# Designing a nanobody against a tryptophan-centred, arginine-rich strand face

The most distinctive residue of this site is a tryptophan, set on a strand with its broad aromatic side chain available to a partner. Small and greasy residues lie near it, and several arginines surround them, so a binder meets a nonpolar patch inside a positively charged rim. The target is a DUF5666 domain-containing protein from Actinomadura, and the binder is a nanobody. The structures are computed models, and every effect on binding described here comes from a computed interface score, with no experiment behind it.

Target sequence: MKRKDGFHLATWQRGKITAVSATGVTVRSDDGVSWTWTSDGKTRVRKNGEKSSLKGLASGDQVLVAGERSGGTRTARLIRVPKHR

Starting nanobody sequence: QVQLVESGGGLVQPGGSLRLSCAASGFTLSRYVAAWFRQAPGKEREGVSWLSKSGRSATYVDSVKDRFTISRHNANNTVYLQMNMLKPEDTAIYYCAAGPDLDDPDDDNDGLYWGQGTQVTVSS

Structure prediction before any mutation:
């Protein structure tokens, strides 16, 4: 009861998707950092302002990813392809 | 044109204090969660502190809790990090950031902004 969830590390990345899998995405930011983000049932995916899923994402998509890091795993809570066009 | 610019870094002795400032231009900072990240030599960038859009709710990594205080002045488009009781392990480049609210499913902001960083060195 008195034990809180441990340390919460929020983290953010903007970049280009370089790989999509059934379980997540790899994103490379402009500074050259590549991170692989794990997706789960709570991950919200939005593309062009509409709900979507990992299936709606593709290599080359510019994205904002936000999520949590625990023990070396980055879990996405939000994956958003911004409205362009 | 759109940027975050950090200032206030420098060299300080252990036990000392520094106040970092981060000024936003080209966008409205109050629409975003504000954060400070840091990167020590040879390490990954890590989160230090996060502050809600209103400035009323703050979160800190355990290693800086009770020593660092994040704040914002939304009318001036600025966020701050007061760092007290500094230790050599606090030595890093400190980055200001602004991004979406993870706990608000209706947050439709597209922005993620990073500053260029300011060096903080804690050494005897």
């Amino acid at each position: 009861m008195k034990r809180k969830d441990g340390f919460h590390l929020a983290t953010w990345q903007r970049g280009k998707i370089t790989a999509v899998s059934a379980t997540g995405v790899t994103v490379r930011s402009d500074d050259g950092v590549s991170w692989t983000w794990t997706s789960d049932g709570k991950t919200r995916v939005r593309k062009n302002g509409e709900k979507s899923s990992l299936k709606g994402l593709a290599s080359g998509d510019q994205v904002l990813v936000a999520g949590e890091r625990s023990g070396g795993t980055r879990t996405a809570r939000l994956i958003r392809v911004p409205k362009h066009r | 044109q759109v940027q975050l610019v950090e200032s206030g870094g420098g060299l300080v002795q252990p036990g000392g204090s520094l106040r970092l400032s981060c000024a936003a231009s080209g966008f409205t900072l109050s629409r975003y969660v504000a954060a400070w990240f840091r990167q020590a030599p040879g390490k990954e960038r890590e989160g230090v502190s996060w502050l809600s859009k209103s400035g009323r709710s703050a979160t800190y990594v355990d290693s800086v809790k009770d020593r660092f205080t994040i704040s914002r002045h939304n009318a001036n488009n600025t966020v701050y990090l007061q760092m007290n009781m500094l230790k050599p392990e606090d030595t890093a480049i400190y980055y200001c950031a602004a991004g979406p609210d993870l706990d608000d499913p209706d947050d439709d902001n597209d922005g993620l902004y990073w500053g260029q960083g300011t060096q903080v060195t804690v050494s005897s």

Numbering runs sequentially along each chain, so nanobody positions do not follow an antibody scheme. The tryptophan is the target's Trp12. Its neighbours include the target's Ala10 and Leu64, and the rim includes the target's Arg44, Arg69, Arg74, Arg77 and Arg80.

## CDR3 over Trp12 and the arginine rim

The first mutant was P100D/N109M. In the starting design, the incumbent at this point, binder Pro100 packed against the target's Trp12, Leu64 and Leu78, while the backbone of binder Asn109 hydrogen-bonded to Arg80. The mutant ranked worse, and the incumbent stayed. The model gave no reliable placement, so new contacts cannot be read. A likely reason is that Asp100 put a negative charge against a nonpolar patch, though N109M may have contributed.

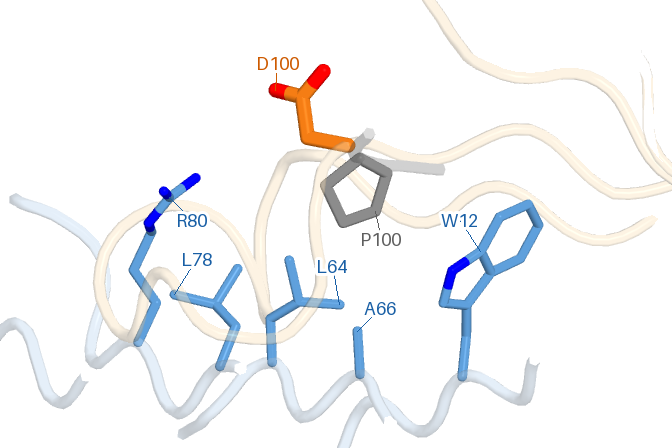
P100D, with the old side chain in gray, the new one in orange and target residues, including Trp12, Leu64 and Leu78, in blue. Throughout, dashed lines are the polar contacts of just the one model drawn; the text goes by what most predictions agree on, which may be fewer bonds.

The next mutant, L102R/N109K, changed a residue deeper in the contact. Binder Leu102 packed on the target's Ala10, Ala66, Gly67 and Arg77, and its backbone hydrogen-bonded to Arg44. Asn109 had the backbone bond to Arg80 already described. Predicted binding was about the same, so neither edit was kept. Arg102 held the old contacts and added a salt bridge with the target's Glu68 and a side-chain hydrogen bond to the backbone of Gly67. Lys109 kept its backbone bond. The new attraction to Glu68 was probably offset by placing another positive charge near the target's arginines.

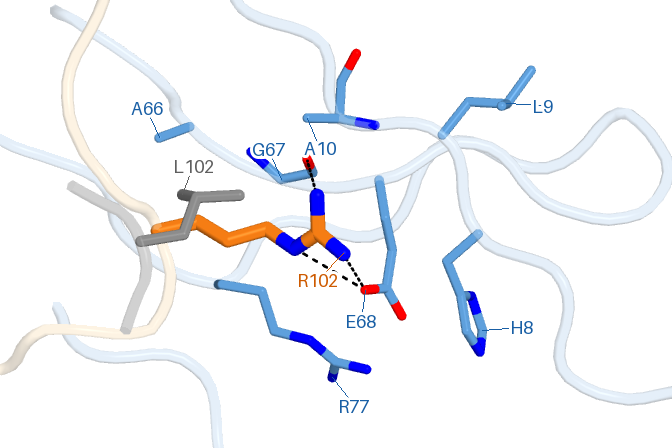
L102R beside the target's Ala10, Gly67, Glu68 and Arg77.

P100K/L102V altered two neighbours at once: the proline over Trp12, Leu64 and Leu78, and the leucine over Ala10, Ala66, Gly67 and Arg77. This mutant was a poorer predicted binder than the incumbent, which remained in place. Again no pose was dependable enough to show contacts. Lys100 probably suited the nonpolar patch badly because of its charge, but the smaller Val102 could equally have cost something.

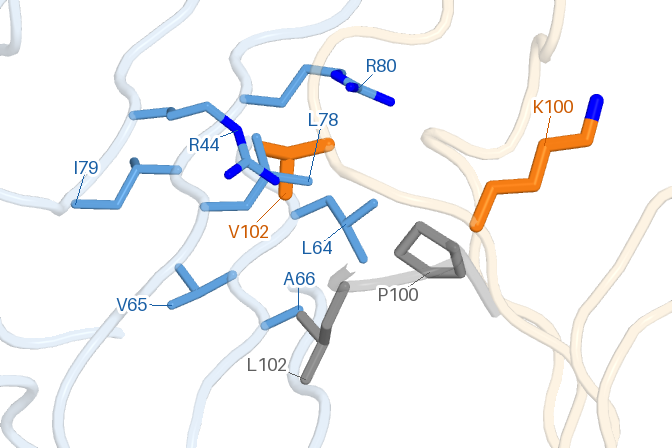
P100K and L102V, laid onto the earlier pose, near the target's Arg44, Leu64, Ala66 and Leu78.

## The two ends of CDR3

A97L/D107S paired an edit at the base of CDR3 with one further along it. Binder Ala97 packed on Trp12, and the backbone of binder Asp107 hydrogen-bonded to Arg80. By the score the mutant was level with the incumbent, and the starting residues were retained. Leu97 still packed on Trp12, but the pose shifted: the backbone bond from position 107 moved to Arg44, binder Arg45 came onto Trp12, and binder Leu102 lost its contacts with Ala66 and Gly67. The larger nonpolar side chain suited Trp12 in kind, and its benefit was perhaps cancelled by the losses elsewhere.

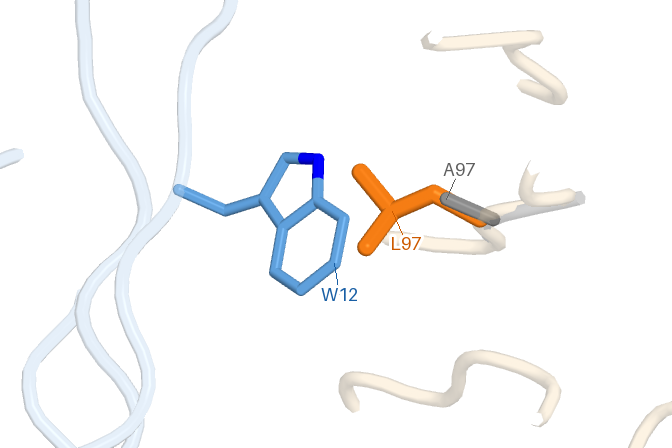
A97L against the target's Trp12, with the old binder laid onto the new pose.

G99R/G111F replaced two glycines. Binder Gly99 only grazed Trp12, and binder Gly111 only grazed Leu64. The mutant was expected to be a weaker binder, and the incumbent stood. Its pose was too uncertain for contacts to be described. Both edits put large side chains where there had been none, so crowding is a reasonable inference, with no way to divide the blame.

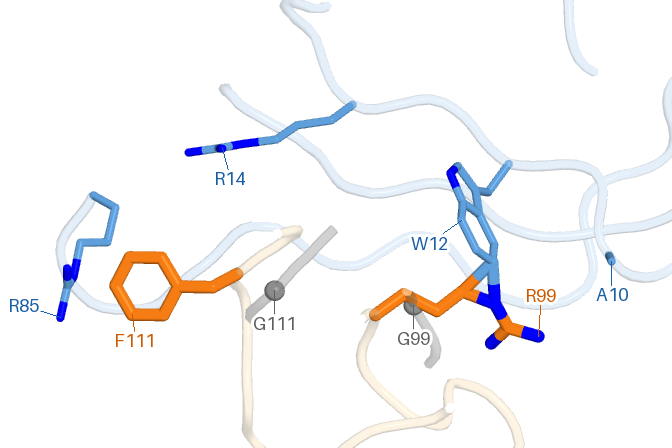
G99R and G111F near the target's Ala10, Trp12 and Arg14.

## CDR1, CDR2 and the middle of CDR3

V33I/D108S joined a CDR1 edit to one in CDR3. Binder Val33 packed on Trp12, and binder Asp108 lay at the edge of Arg80. Predicted binding was essentially unchanged, so the incumbent carried on. After a shift in pose, Ile33 packed on the target's Phe7 instead of Trp12, and Ser108 had no lasting contact. One nonpolar contact had probably stood in for another.

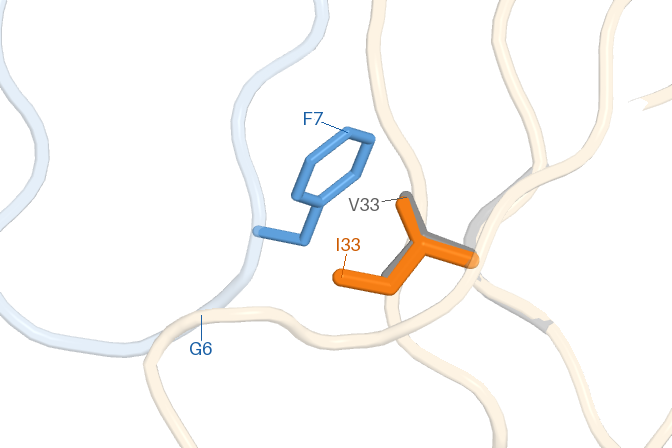
V33I beside the target's Gly6 and Phe7, with the old binder laid onto the new pose.

D103P/G111N removed an apparent asset, the salt bridge between binder Asp103 and the target's Arg77. Gly111 had only its slight touch on Leu64. Even so, the mutant ranked about equal to the incumbent, which was kept. Neither Pro103 nor Asn111 held a steady contact, and the backbone bond from Asn109 to Arg80 disappeared, while binder Glu44 gained a hydrogen bond to the target's Trp35. The lost salt bridge may therefore have been worth little in the model, or been compensated elsewhere.

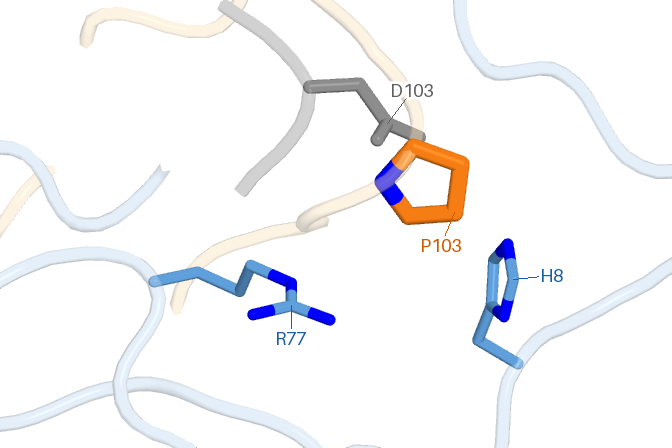
D103P near the target's His8 and Arg77.

In W50Y/D107W, one aromatic residue replaced another in CDR2 and a second entered CDR3. Binder Trp50 packed on the target's Leu9 and Ala10, and Asp107 made its backbone bond to Arg80. The score barely distinguished the mutant from the incumbent, and neither edit was adopted. Tyr50 packed on the same two residues, while Trp107 exchanged the backbone bond for packing on Arg44. Keeping an aromatic ring at position 50 probably preserved that contact.

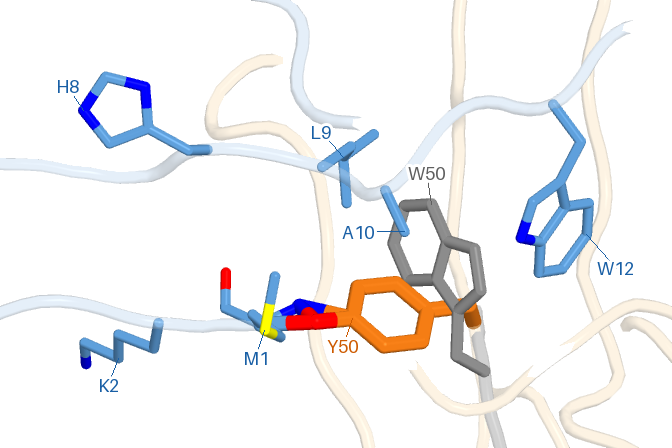
W50Y over the target's Leu9 and Ala10.

## Pro100, residue 102 and the end of CDR3

P100G/L102F returned to the pair beside Trp12 and Ala66. Pro100 packed on Trp12, Leu64 and Leu78; Leu102 covered Ala10, Ala66, Gly67 and Arg77 and made its backbone bond to Arg44. The mutant was neither clearly superior nor inferior by the score, and the incumbent was unchanged. The pose shifted. Gly100 only grazed Phe7, whereas Phe102 kept the backbone bond and packed on Arg44, Arg77 and Leu78. The new aromatic contacts may have made up for the packing lost at position 100.

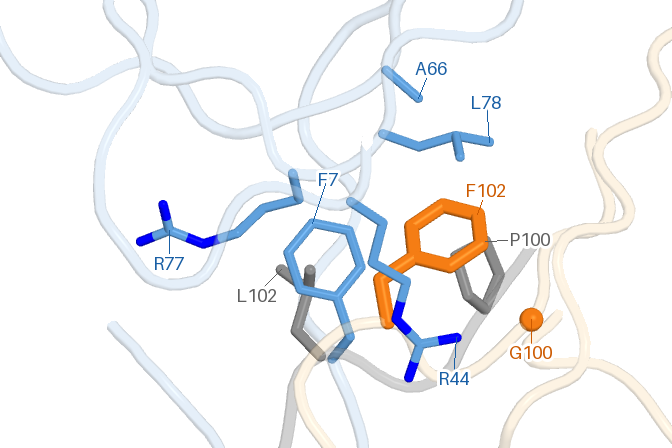
P100G and L102F near the target's Phe7, Arg44, Arg77 and Leu78, with the old binder laid onto the new pose.

G99D/P105V changed two residues with only marginal contacts, Gly99 at Trp12 and binder Pro105 at Arg44. Predicted binding was weaker, and the incumbent stayed. No trustworthy pose emerged. Asp99 brought both charge and bulk close to Trp12, which may have been unfavourable, but P105V was not isolated.

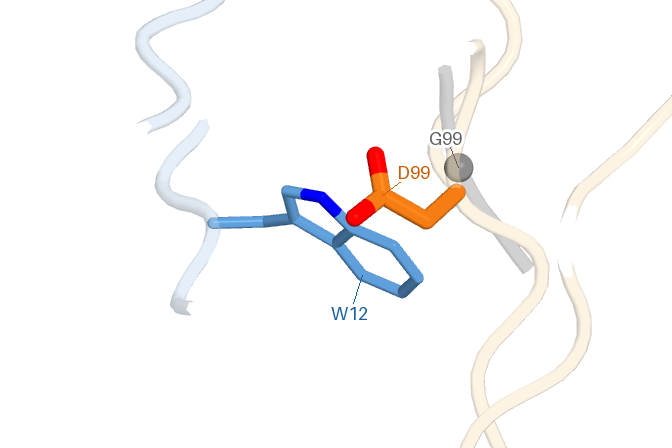
G99D, laid onto the earlier pose, near the target's Trp12.

L102I/L112I exchanged two leucines for their branched isomers. Leu102 had the contacts already given, and binder Leu112 packed on Trp12, Gln13, Arg14 and Leu64. This mutant was a far better predicted binder and became the incumbent, carrying both edits forward. Ile102 kept Ala10, Ala66 and Gly67 and reached Glu68, giving up Arg77 and the backbone bond to Arg44. Ile112 kept its packing and added a backbone bond to Arg14. Elsewhere, binder Arg45 formed a salt bridge with the target's Asp31, the Trp50 side chain bonded to the backbone of Ala10, and binder Ser52 packed on Phe7. Nonpolar packing joined by new polar contacts probably helped, but the two edits cannot be credited separately.

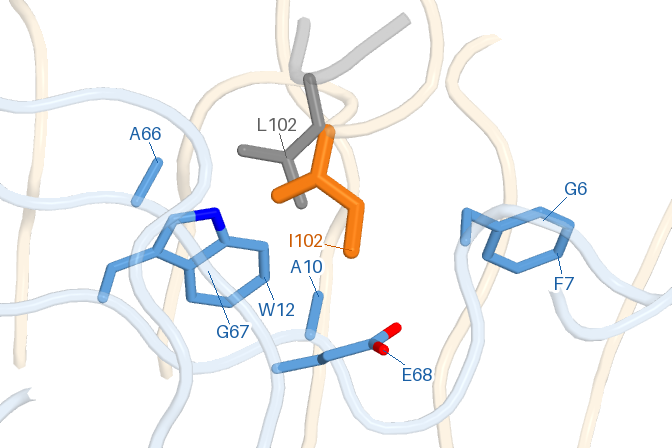
L102I beside the target's Ala10, Ala66, Gly67 and Glu68.

## CDR2 and the centre of CDR3

I102Y/D108E started from the new incumbent, where Ile102 packed on Ala10, Ala66, Gly67 and Glu68 and the backbone of Asp108 bonded to Arg80. The mutant ranked far worse, so Ile102 and Asp108 remained. Tyr102 had plenty of contacts, including Leu9, Arg77 and a backbone bond to Arg44, but Glu108 merely grazed Arg80. The shifted pose also lost the Arg45 salt bridge with Asp31 and the bond from the binder's Trp114 side chain to the backbone of Trp12. The bulkier tyrosine may have disturbed the surrounding fit.

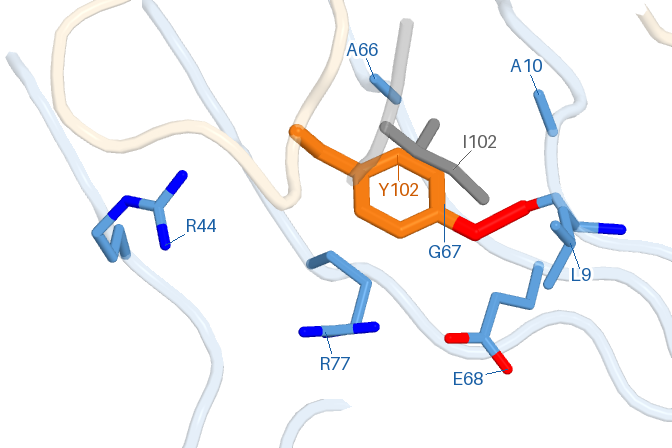
I102Y near the target's Leu9, Ala10, Arg44 and Arg77.

T59V/D110S touched the margins. Binder Thr59 packed on the target's His8, and binder Asp110 on Leu64. The mutant matched the incumbent closely in predicted binding and was not carried forward. Val59 lost steady contact, and Ser110 only brushed Leu64 and Arg80. These peripheral contacts probably contributed little.

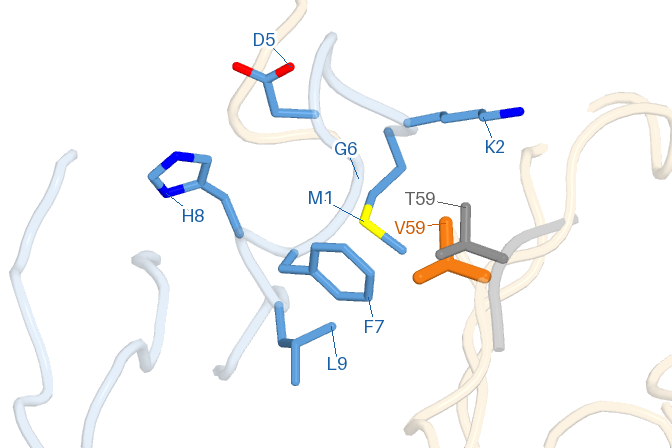
T59V near the target's Phe7 and His8.

In S57N/G111A, binder Ser57 packed on Phe7 and Gly111 touched nothing steadily. The mutant was inferior by the score, leaving the incumbent in place. Asn57 made only slight contact with Phe7, and Ala111 only grazed Arg14 and Leu64. Trp114 also lost its side-chain bond to the Trp12 backbone and its packing on Trp35. Loss of those contacts may explain the result, without showing which edit caused it.

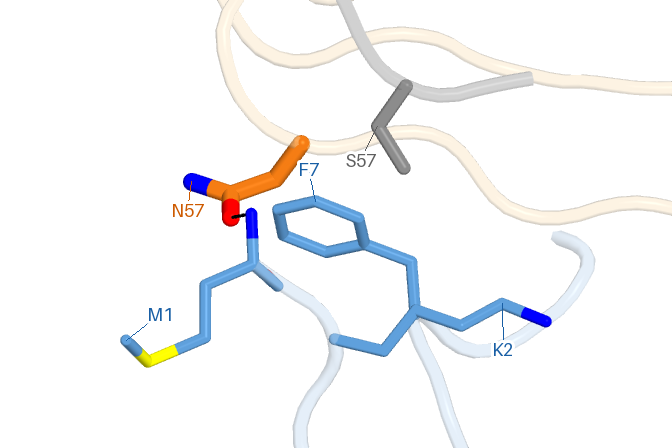
S57N beside the target's Phe7.

K53R/D103G combined a like-charged exchange in CDR2 with removal of a CDR3 side chain. Binder Lys53 had no steady contact; Asp103 packed on the target's Gly6 and hydrogen-bonded through its side chain to that residue's backbone. The mutant was expected to be a stronger binder and became the incumbent, with both edits retained. Yet Arg53 still made no steady contact, and Gly103 only grazed Gly6. The contacts do not explain the gain.

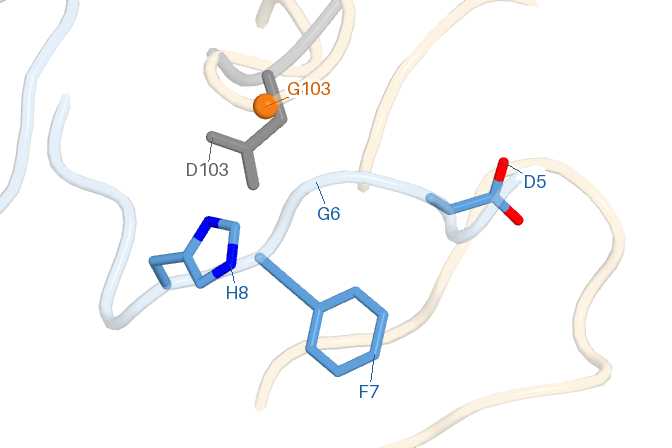
D103G near the target's Asp5, Gly6 and Phe7.

T59M/I102Y acted on Thr59, now packed on Phe7, and on Ile102 in its pocket of Ala10, Ala66, Gly67 and Glu68. Predicted binding was far weaker, and the incumbent held. Met59 still packed on Phe7. Tyr102 kept Ala10, Gly67 and Glu68, hydrogen-bonded to Glu68, and added Arg77 and a backbone bond to Arg44, but lost Ala66. More polar contact did not rescue the score; tyrosine's size and polarity probably suited this spot less well than isoleucine.

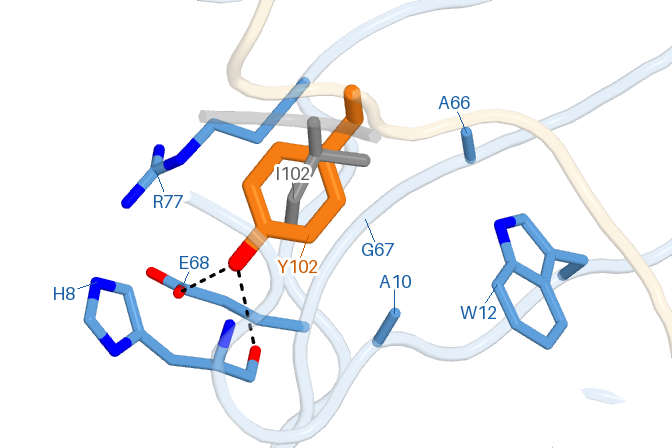
I102Y near the target's Ala10, Ala66, Gly67, Glu68 and Arg77.

The best design overall was therefore the last incumbent, with L102I, L112I, K53R and D103G. It ranked far better than the starting nanobody, although confidence in its modelled interface was only moderate.

Final nanobody sequence: QVQLVESGGGLVQPGGSLRLSCAASGFTLSRYVAAWFRQAPGKEREGVSWLSRSGRSATYVDSVKDRFTISRHNANNTVYLQMNMLKPEDTAIYYCAAGPDIGDPDDDNDGIYWGQGTQVTVSS

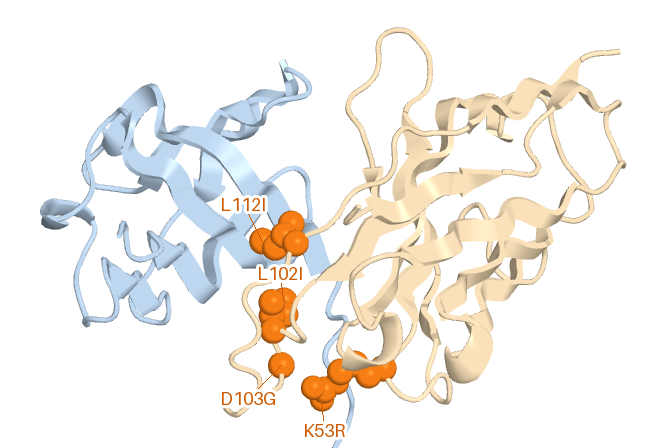
The whole final complex, with the target in pale blue, the binder in pale orange and the side chains that differ from the start as orange spheres.

## What this target wants from a binder

The predictions favor a nonpolar core over Trp12, Ala10 and Leu64. Isoleucine at binder positions 102 and 112 is the best-supported pairing, though its two halves were never separated. Tyrosine at 102 is best avoided: it accompanied a large predicted loss with two different partners. Position 100 favors an uncharged residue; aspartate and lysine both appeared in poorer mutants, while glycine appeared in a neutral one. Position 99 is safest as glycine, again with doubt from paired edits.

Around that core, an aromatic residue suits position 50, and nonpolar side chains suit 33 and 97. Acidic Glu44 is modelled in salt bridges with the target's Arg69 and Arg74, and Arg45 with Asp31; neither was varied, so both are sensible to keep. A single salt bridge is no guarantee of value, since losing the one from Asp103 to Arg77 left the score level. At position 103, glycine is favored only in company with K53R. Added bulk at 111 deserves caution, although asparagine there was tolerated.